The site considered here, on the SseB protein N-terminal domain-containing protein from Streptomyces, poses a problem of mixed chemistry. Nonpolar side chains lie beside an accessible stretch of strand backbone and charged groups of both signs, and a binder must compensate for the water it displaces from the polar parts. The binder is a 124-residue nanobody, numbered sequentially rather than by an antibody scheme. Every structure and effect on binding described here is computed, not measured.

The target sequence is: MGLTEQIASYREGRGDPARLVGEFRRTTLLVPLTNTDVDVDAERPFVAAGGLMSAVSGGIRWLYAFTDEEALARFACARGEDGREWPYLAMLGARLLDAVVPMSDRPAGVAVNVADGDGSMLFPPVAGIVPDAFAVDVDPGADGGHGAVA

The starting nanobody is: QVQLQESGGGLVQPGGSLRLSCAASGFTLRNSAMSWVRQAPGEGREWVSGIFSLIDLTDYADSVKGRFTIARDNVKNTLYLLMDSLKSDDTAVYYCAKSPKRRQTLDSLDLDSWGQGTQVTVSS

Predicted starting complex, target first:
């Protein structure tokens, strides 16, 4: 069962979160590149990962990813850019979570197929999705060495 | 015009080291995903290592992990492959290659520009 089918199952209340994340990790995702200067105040571009398309919401950087060229094309059309070919990186979801998310200087997650309404899914920066060091819900210890030196 | 020129190959004993270089012209190396690919005598081409455009994310074939390092020098517009702990199975012609601009991936032989290759021979 592929990622789009797992998303559909999850949206219908039949999904297992662990299987959804597992399928994401095994799926080759298309990650669009920015190729123009983006208005920083309007779009808050992803500066730490250098040229990957993202948006910031609620303190979280959401990397855009697409399951196929048709999903990317729908996104481009929704933005009024359907006559333009978008360059992209193609990589496994596992690489995106384990290697690209840590490059961000803020918590980062992945937004899959954002132009697809109920076919879209967010993979937030939490334990079980991103490495624990980059998860917002993993407490490094209330009395750990953070407060020891000033 | 895109051109890729490999150098640094040669004869080396098992356990030895080599550094391959790939001088790029006609494009900015950082803006393209780049790969090293090798072809041993009587074998098909094997993807060895790659680095994505714009980010320093690298990947390696299992056969070379821990022994080979890909690196990029943006000032010299040059790609490197640092090869340590060489084995006889590493004997091959090594090619530098560029991914298509639109679809950039690692672990793929879908590459649109190739160098001429440099011979690496590991023999006692």
């Amino acid at each position: 069962m592929g990622l789009t089918e797992q998303i559909a199952s999850y949206r219908e209340g039949r999904g297992d979160p662990a299987r959804l994340v597992g399928e994401f990790r095994r799926t080759t995702l298309l990650v669009p590149l920015t190729n123009t200067d983006v208005d920083v105040d309007a779009e808050r571009p992803f500066v730490a990962a250098g040229g990957l398309m993202s948006a910031v919401s609620g303190g979280i950087r959401w990397l855009y990813a697409f399951t196929d060229e048709e999903a990317l094309a729908r996104f481009a059309c929704a933005r009024g850019e359907d006559g333009r070919e978008w360059p992209y990186l193609a990589m496994l979801g596992a690489r995106l979570l384990d290697a690209v998310v840590p490059m961000s200087d803020r918590p980062a997650g992945v937004a899959v197929n954002v132009a697809d309404g109920d076919g879209s899914m967010l993979f937030p920066p939490v334990a079980g999705i991103v490495p624990d060091a980059f998860a917002v819900d993993v407490d490094p210890g209330a009395d750990g060495g953070h407060g020891a030196v000033a | 015009q895109v051109q890729l020129q490999e150098s640094g190959g040669g004869l080396v004993q098992p356990g030895g080291s080599l550094r391959l270089s790939c001088a790029a012209s006609g494009f900015t190396l950082r803006n393209s995903a780049m790969s090293w690919v090798r072809q041993a005598p009587g074998e098909g081409r094997e993807w060895v290592s790659g680095i994505f455009s714009l980010i320093d994310l690298t990947d390696y074939a299992d056969s070379v992990k821990g022994r080979f390092t890909i690196a990029r020098d943006n000032v010299k517009n040059t790609l490197y492959l640092l090869m340590d702990s060489l084995k006889s199975d590493d004997t091959a012609v090594y090619y530098c290659a560029k991914s298509p601009k639109r679809r950039q991936t690692l672990d793929s032989l879908d590459l649109d520009s190739w160098g001429q290759g440099t011979q690496v021979t590991v023999s006692s």

In the starting complex, CDR2 residues Phe52, Leu54, Ile55 and Leu57 cover a largely nonpolar target surface that includes Leu33, Leu89, Met91 and Met103. In CDR3, Arg102 and Gln104 pair their backbones with the target strand at Tyr88 and Ala90, and Arg102 forms salt bridges with target Glu69 and Glu85. Each round compares a variant with the reference, the best design so far.

In round 1, L54Y/T58E is predicted to be neutral. Binder Tyr54 keeps the leucine's contact with target Leu33 and also reaches Asn35 and Gly50, while Glu58 preserves a backbone hydrogen bond to target Arg95. The wider footprint brings no net gain, and the reference stands.

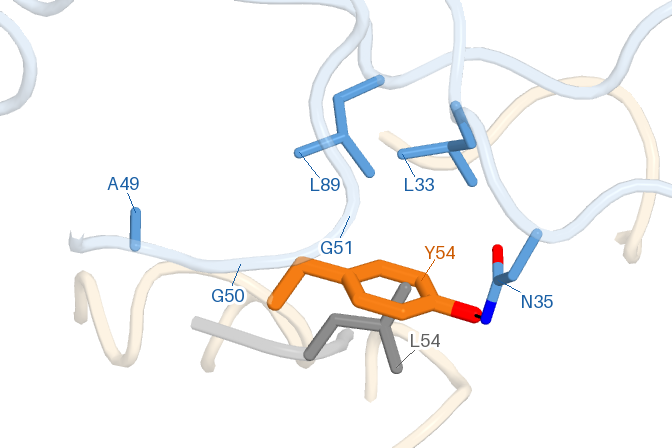
L54Y near target Leu33, Asn35 and Gly50, with the old side chain gray, the new one orange and the target blue. Only one of the repeated predictions is pictured each time, with dashes for its possible hydrogen bonds; the description keeps to bonds found in a majority of the models.

Round 2, L54V/T58D, makes binding far more likely by the model. The smaller Val54 only grazes target Leu33 and Leu52, Asp58 keeps the backbone bond to target Arg95, and binder Thr105 loses its hydrogen bond to target Ala90. A short acidic side chain may suit the nearby arginine, but the contacts do not explain so large a gain. Both mutations enter the reference.

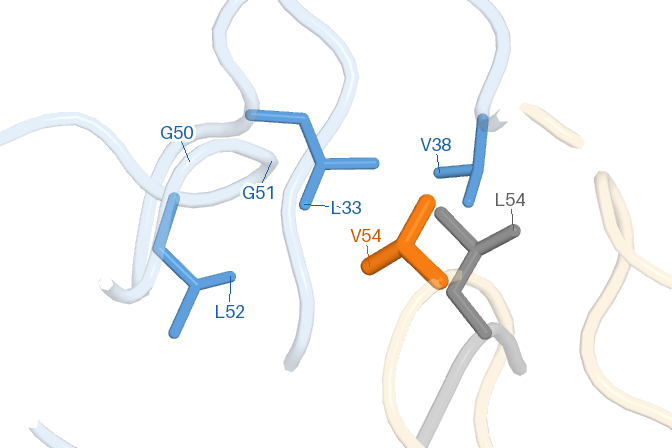
L54V beside target Leu33, Gly50 and Leu52.

N31S/Q104W, in round 3, is predicted to be strongly deleterious. In the reference, Asn31 of CDR1 brushes target Asp37, and Gln104 lies against target Leu89 while pairing with the strand. The variant cannot be placed reliably; an indole may be too bulky there, although the two mutations are not separated.

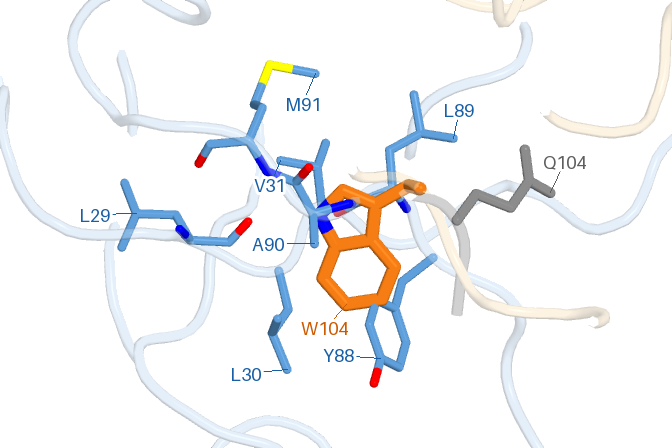
Q104W overlaid on the reference pose, near target Tyr88, Leu89 and Ala90.

Round 4 introduces N31R/Q104L, which is predicted to be beneficial. Arg31 turns a marginal contact with target Asp37 into a salt bridge, and binder Asp59 now rests against target Arg95. Leu104 retains the glutamine's strand pairing and its contact with target Leu89, so the new charge pair is a plausible, though unisolated, source of the gain. Both mutations are carried forward.

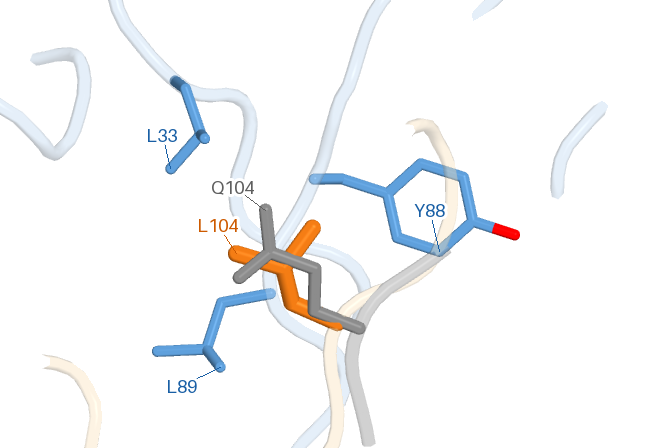
Q104L beside target Leu33, Tyr88 and Leu89.

With R30T/L57D in round 5, the nanobody is much less likely to bind, by the model. Binder Arg30 supplies a salt bridge to target Asp37 in the reference, and Leu57 covers the target's helical Val100 and Met103. Removing the charge pair and setting a carboxylate against nonpolar side chains could each explain why no dependable complex emerges.

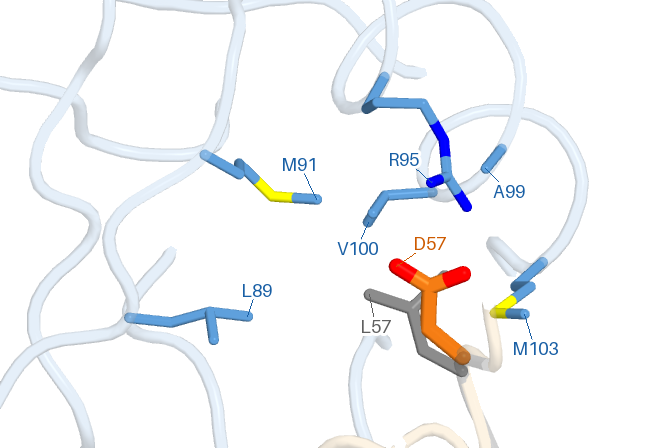
L57D overlaid on the reference pose, near target Ala99, Val100 and Met103.

In round 6, R31S/L104R is predicted to be deleterious. Ser31 gives up the salt bridge to target Asp37 and finds no stable partner. Arg104 keeps the strand pairing and lies against target Leu33 as well as Leu89, which suggests that the cost arises in CDR1, though a charge beside these leucines may contribute. The reference is retained.

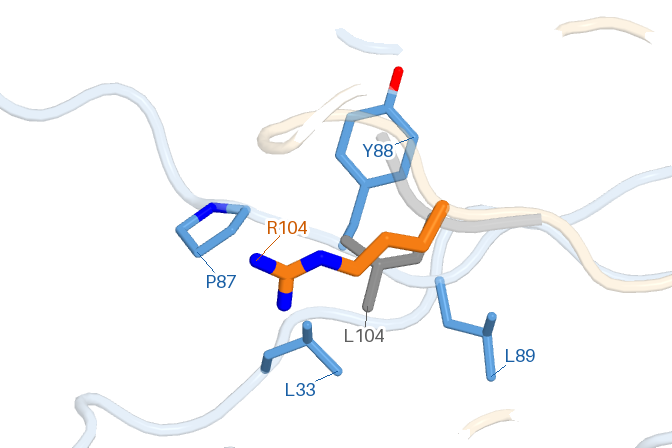
L104R among target Leu33, Tyr88 and Leu89.

The prediction for D58Q/D59Y, round 7, is strongly deleterious. Both reference aspartates engage target Arg95, Asp58 through its backbone and Asp59 through packing and a salt bridge. The variant's orientation is uncertain, perhaps because neither replacement complements the arginine's charge.

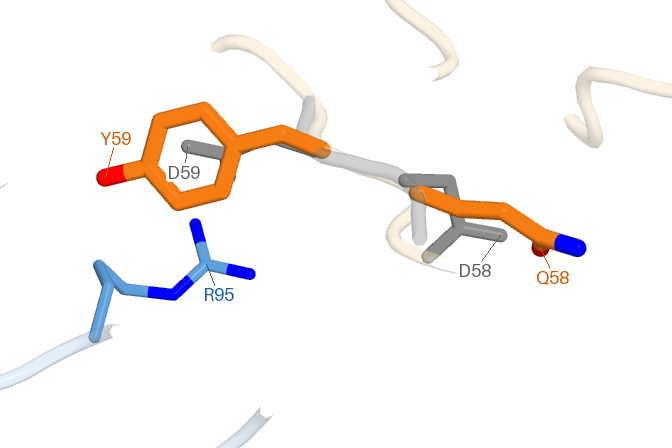
D58Q/D59Y overlaid on the reference pose, beside target Arg95.

Round 8 tests R31Y/F52Y, and the model finds binding far less likely. Tyrosine cannot reproduce the salt bridge from Arg31 to target Asp37, and at binder position 52 it adds a hydroxyl to a ring that sits against target Leu33 and Leu89. Either change might account for the lack of a well-defined binding mode.

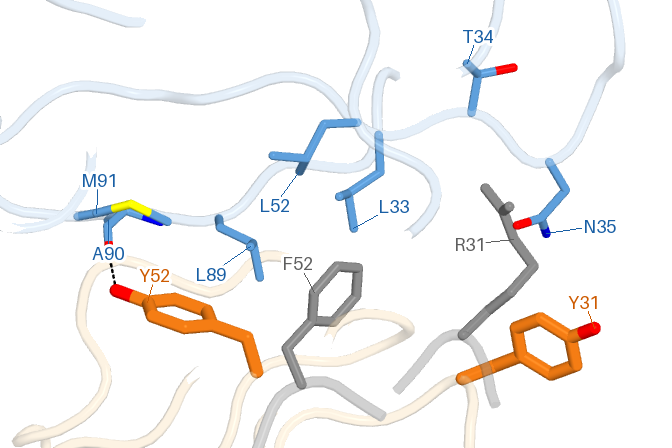
R31Y/F52Y near target Leu33, Thr34, Leu89 and Met91.

In round 9, I55F/L106V is predicted to be highly deleterious. Both reference residues make only glancing contacts, Ile55 with target Val47 and Met103, and Leu106 with target Leu89. These do little to explain why the variant has no reliable placement; altered packing of the binder's own loops is one possibility.

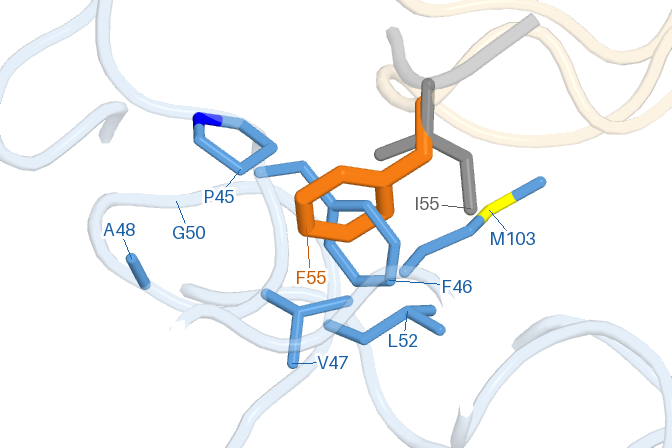
I55F overlaid on the reference pose, near target Val47, Leu52 and Met103.

I55K/D58Y, in round 10, leaves the nanobody much less likely to bind by the model, with no trustworthy geometry. Lys55 brings a charge to where isoleucine skims target Val47 and Met103, and Tyr58 removes an acid near target Arg95. Both shift CDR2 toward positive charge, which may suit this surface poorly.

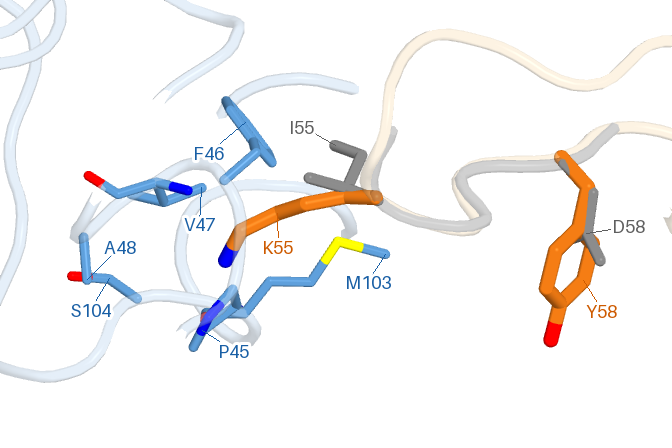
I55K/D58Y overlaid on the reference pose, near target Phe46, Val47 and Met103.

Round 11, I55F/D59W, is predicted to be strongly deleterious. An aromatic ring replaces the lightly engaged Ile55, and Trp59 removes the carboxylate that pairs with target Arg95. The complex is poorly defined, as in round 9, which casts suspicion on the shared Phe55 without isolating it.

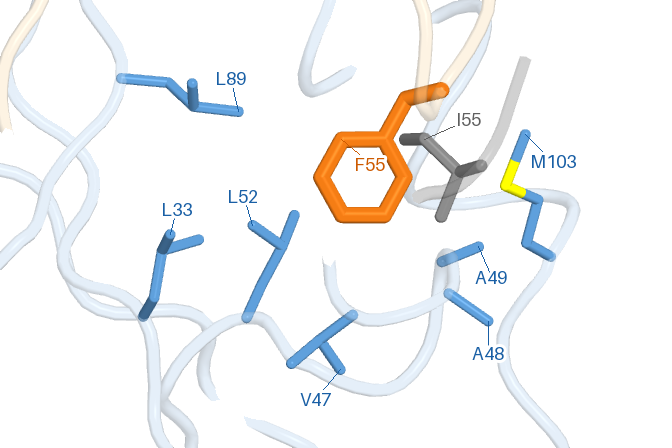
I55F among target Val47, Leu52, Leu89 and Met103.

For D59P/R103V in round 12, the model makes binding far less likely and offers no convincing arrangement. Pro59 forfeits the salt bridge to target Arg95 and restricts the backbone. Val103 lacks the reach and polar groups with which arginine lies along target Tyr88 and hydrogen-bonds to it, so both loops may be weakened.

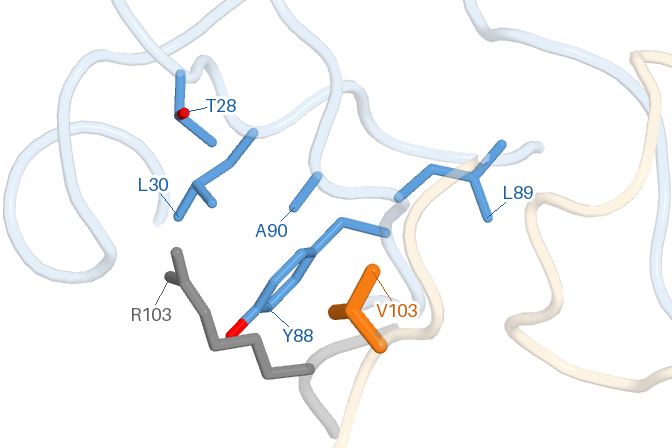
R103V near target Thr28, Leu30 and Tyr88.

In round 13, V54I/L104Q is predicted to be beneficial. Whereas Val54 only skirts target Gly50 and Gly51, Ile54 fits against Leu33, Gly51 and Leu89. Gln104 makes the same strand contacts as leucine, so the gain probably reflects better filling by isoleucine's extra carbon, although the mutations are tested together. The variant becomes the reference.

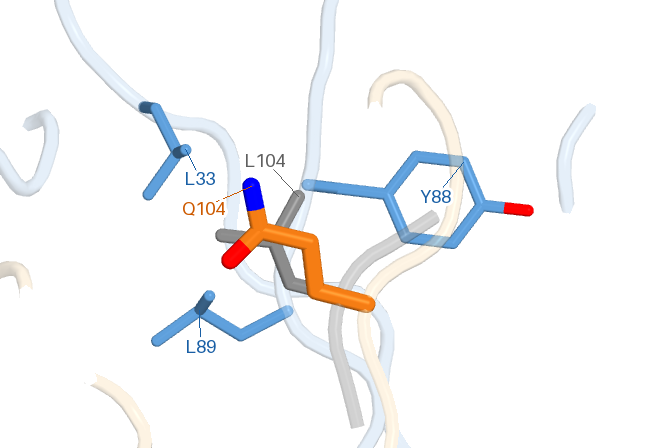
L104Q beside target Leu33, Tyr88 and Leu89.

Round 14 brings Q104R/T105S, with a strongly deleterious prediction and no secure placement. In the reference, Gln104 pairs with target Tyr88 and Ala90, and Thr105 just reaches Ala90. Since Arg104 preserves the pairing in round 6, these contacts do not explain the severity; the serine or the changed background may matter.

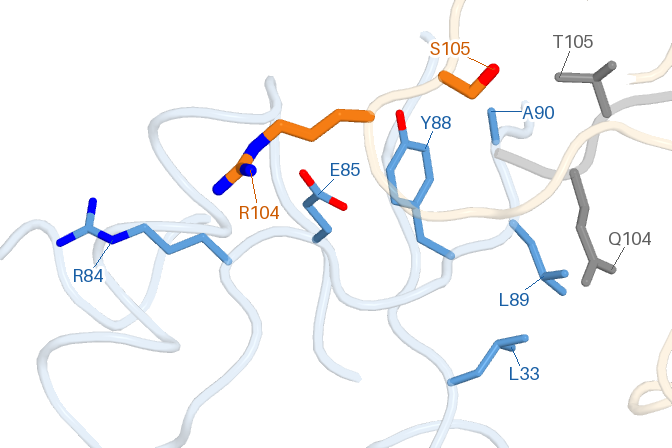
Q104R/T105S overlaid on the reference pose, near target Tyr88, Leu89 and Ala90.

The I54T/D58W variant of round 15 is less likely to bind, by the model. Thr54 contacts only target Gly50, giving up the isoleucine's nonpolar partners, while Trp58 keeps the backbone bond to target Arg95. Binder Phe52 exchanges target Met91 for Leu33, and binder Arg30 and Arg31 lose their bonds to target Asp37 and Thr34, respectively. The cost therefore seems spread across the interface.

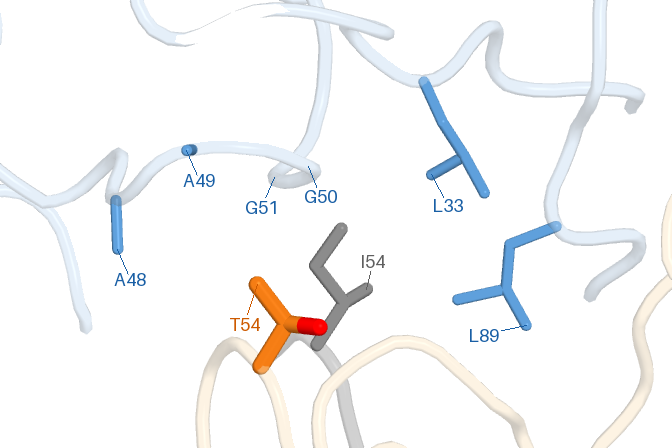
I54T near target Leu33, Gly50, Gly51 and Leu89.

In round 16, I55W/T105I is predicted to be severely deleterious. Ile55 now rests against target Leu52 and Leu89 in the reference, and Thr105 lies at the edge of contact with target Ala90. Enlarging either may crowd the interface, though the variant's structure is too uncertain to show this.

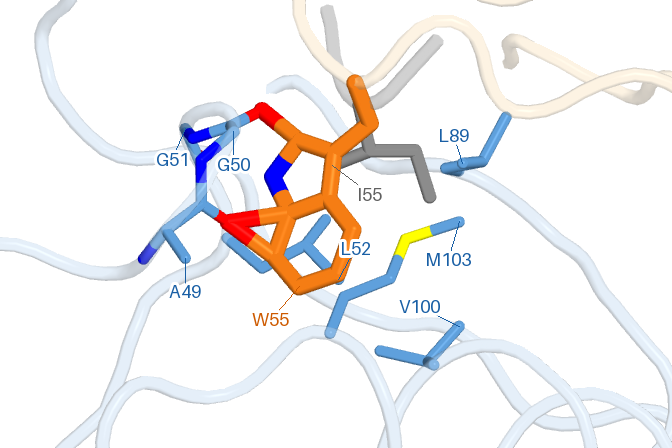
I55W among target Leu52, Leu89, Val100 and Met103.

The best design in the series is thus that of round 13, which differs from the start by N31R/L54I/T58D. By the model it is far more likely to bind than the starting nanobody, and its interface is predicted with confidence.

Its sequence is: QVQLQESGGGLVQPGGSLRLSCAASGFTLRRSAMSWVRQAPGEGREWVSGIFSIIDLDDYADSVKGRFTIARDNVKNTLYLLMDSLKSDDTAVYYCAKSPKRRQTLDSLDLDSWGQGTQVTVSS

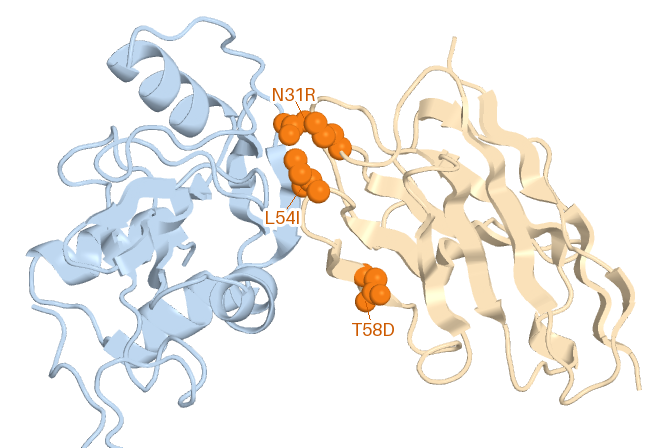
The whole complex, with the target pale blue, the binder pale orange and the side chains that differ from the start as orange spheres.

The predictions favor a binder with a closely fitted nonpolar CDR2: Phe52 against target Leu89 and Met91, Ile54 and Ile55 among target Leu33, Leu52 and Leu89, and Leu57 on the helical surface at Ala99 and Met103. Around this core they favor complementary charge, with binder Arg30 and Arg31 near target Asp37 and Thr34, and binder Asp58 and Asp59 beside target Arg95. In CDR3, Arg102 pairs with target Glu69, Arg103 engages target Tyr88, and the backbones of Arg102 and Gln104 bond to the target strand; either glutamine or leucine appears to serve at position 104. Because every variant carries two mutations, the cautions are inferences, but the predictions argue against aromatic or charged residues at binder position 55, added polarity at 52, 54 or 57, tryptophan or arginine at 104, and loss of the flanking charge pairs.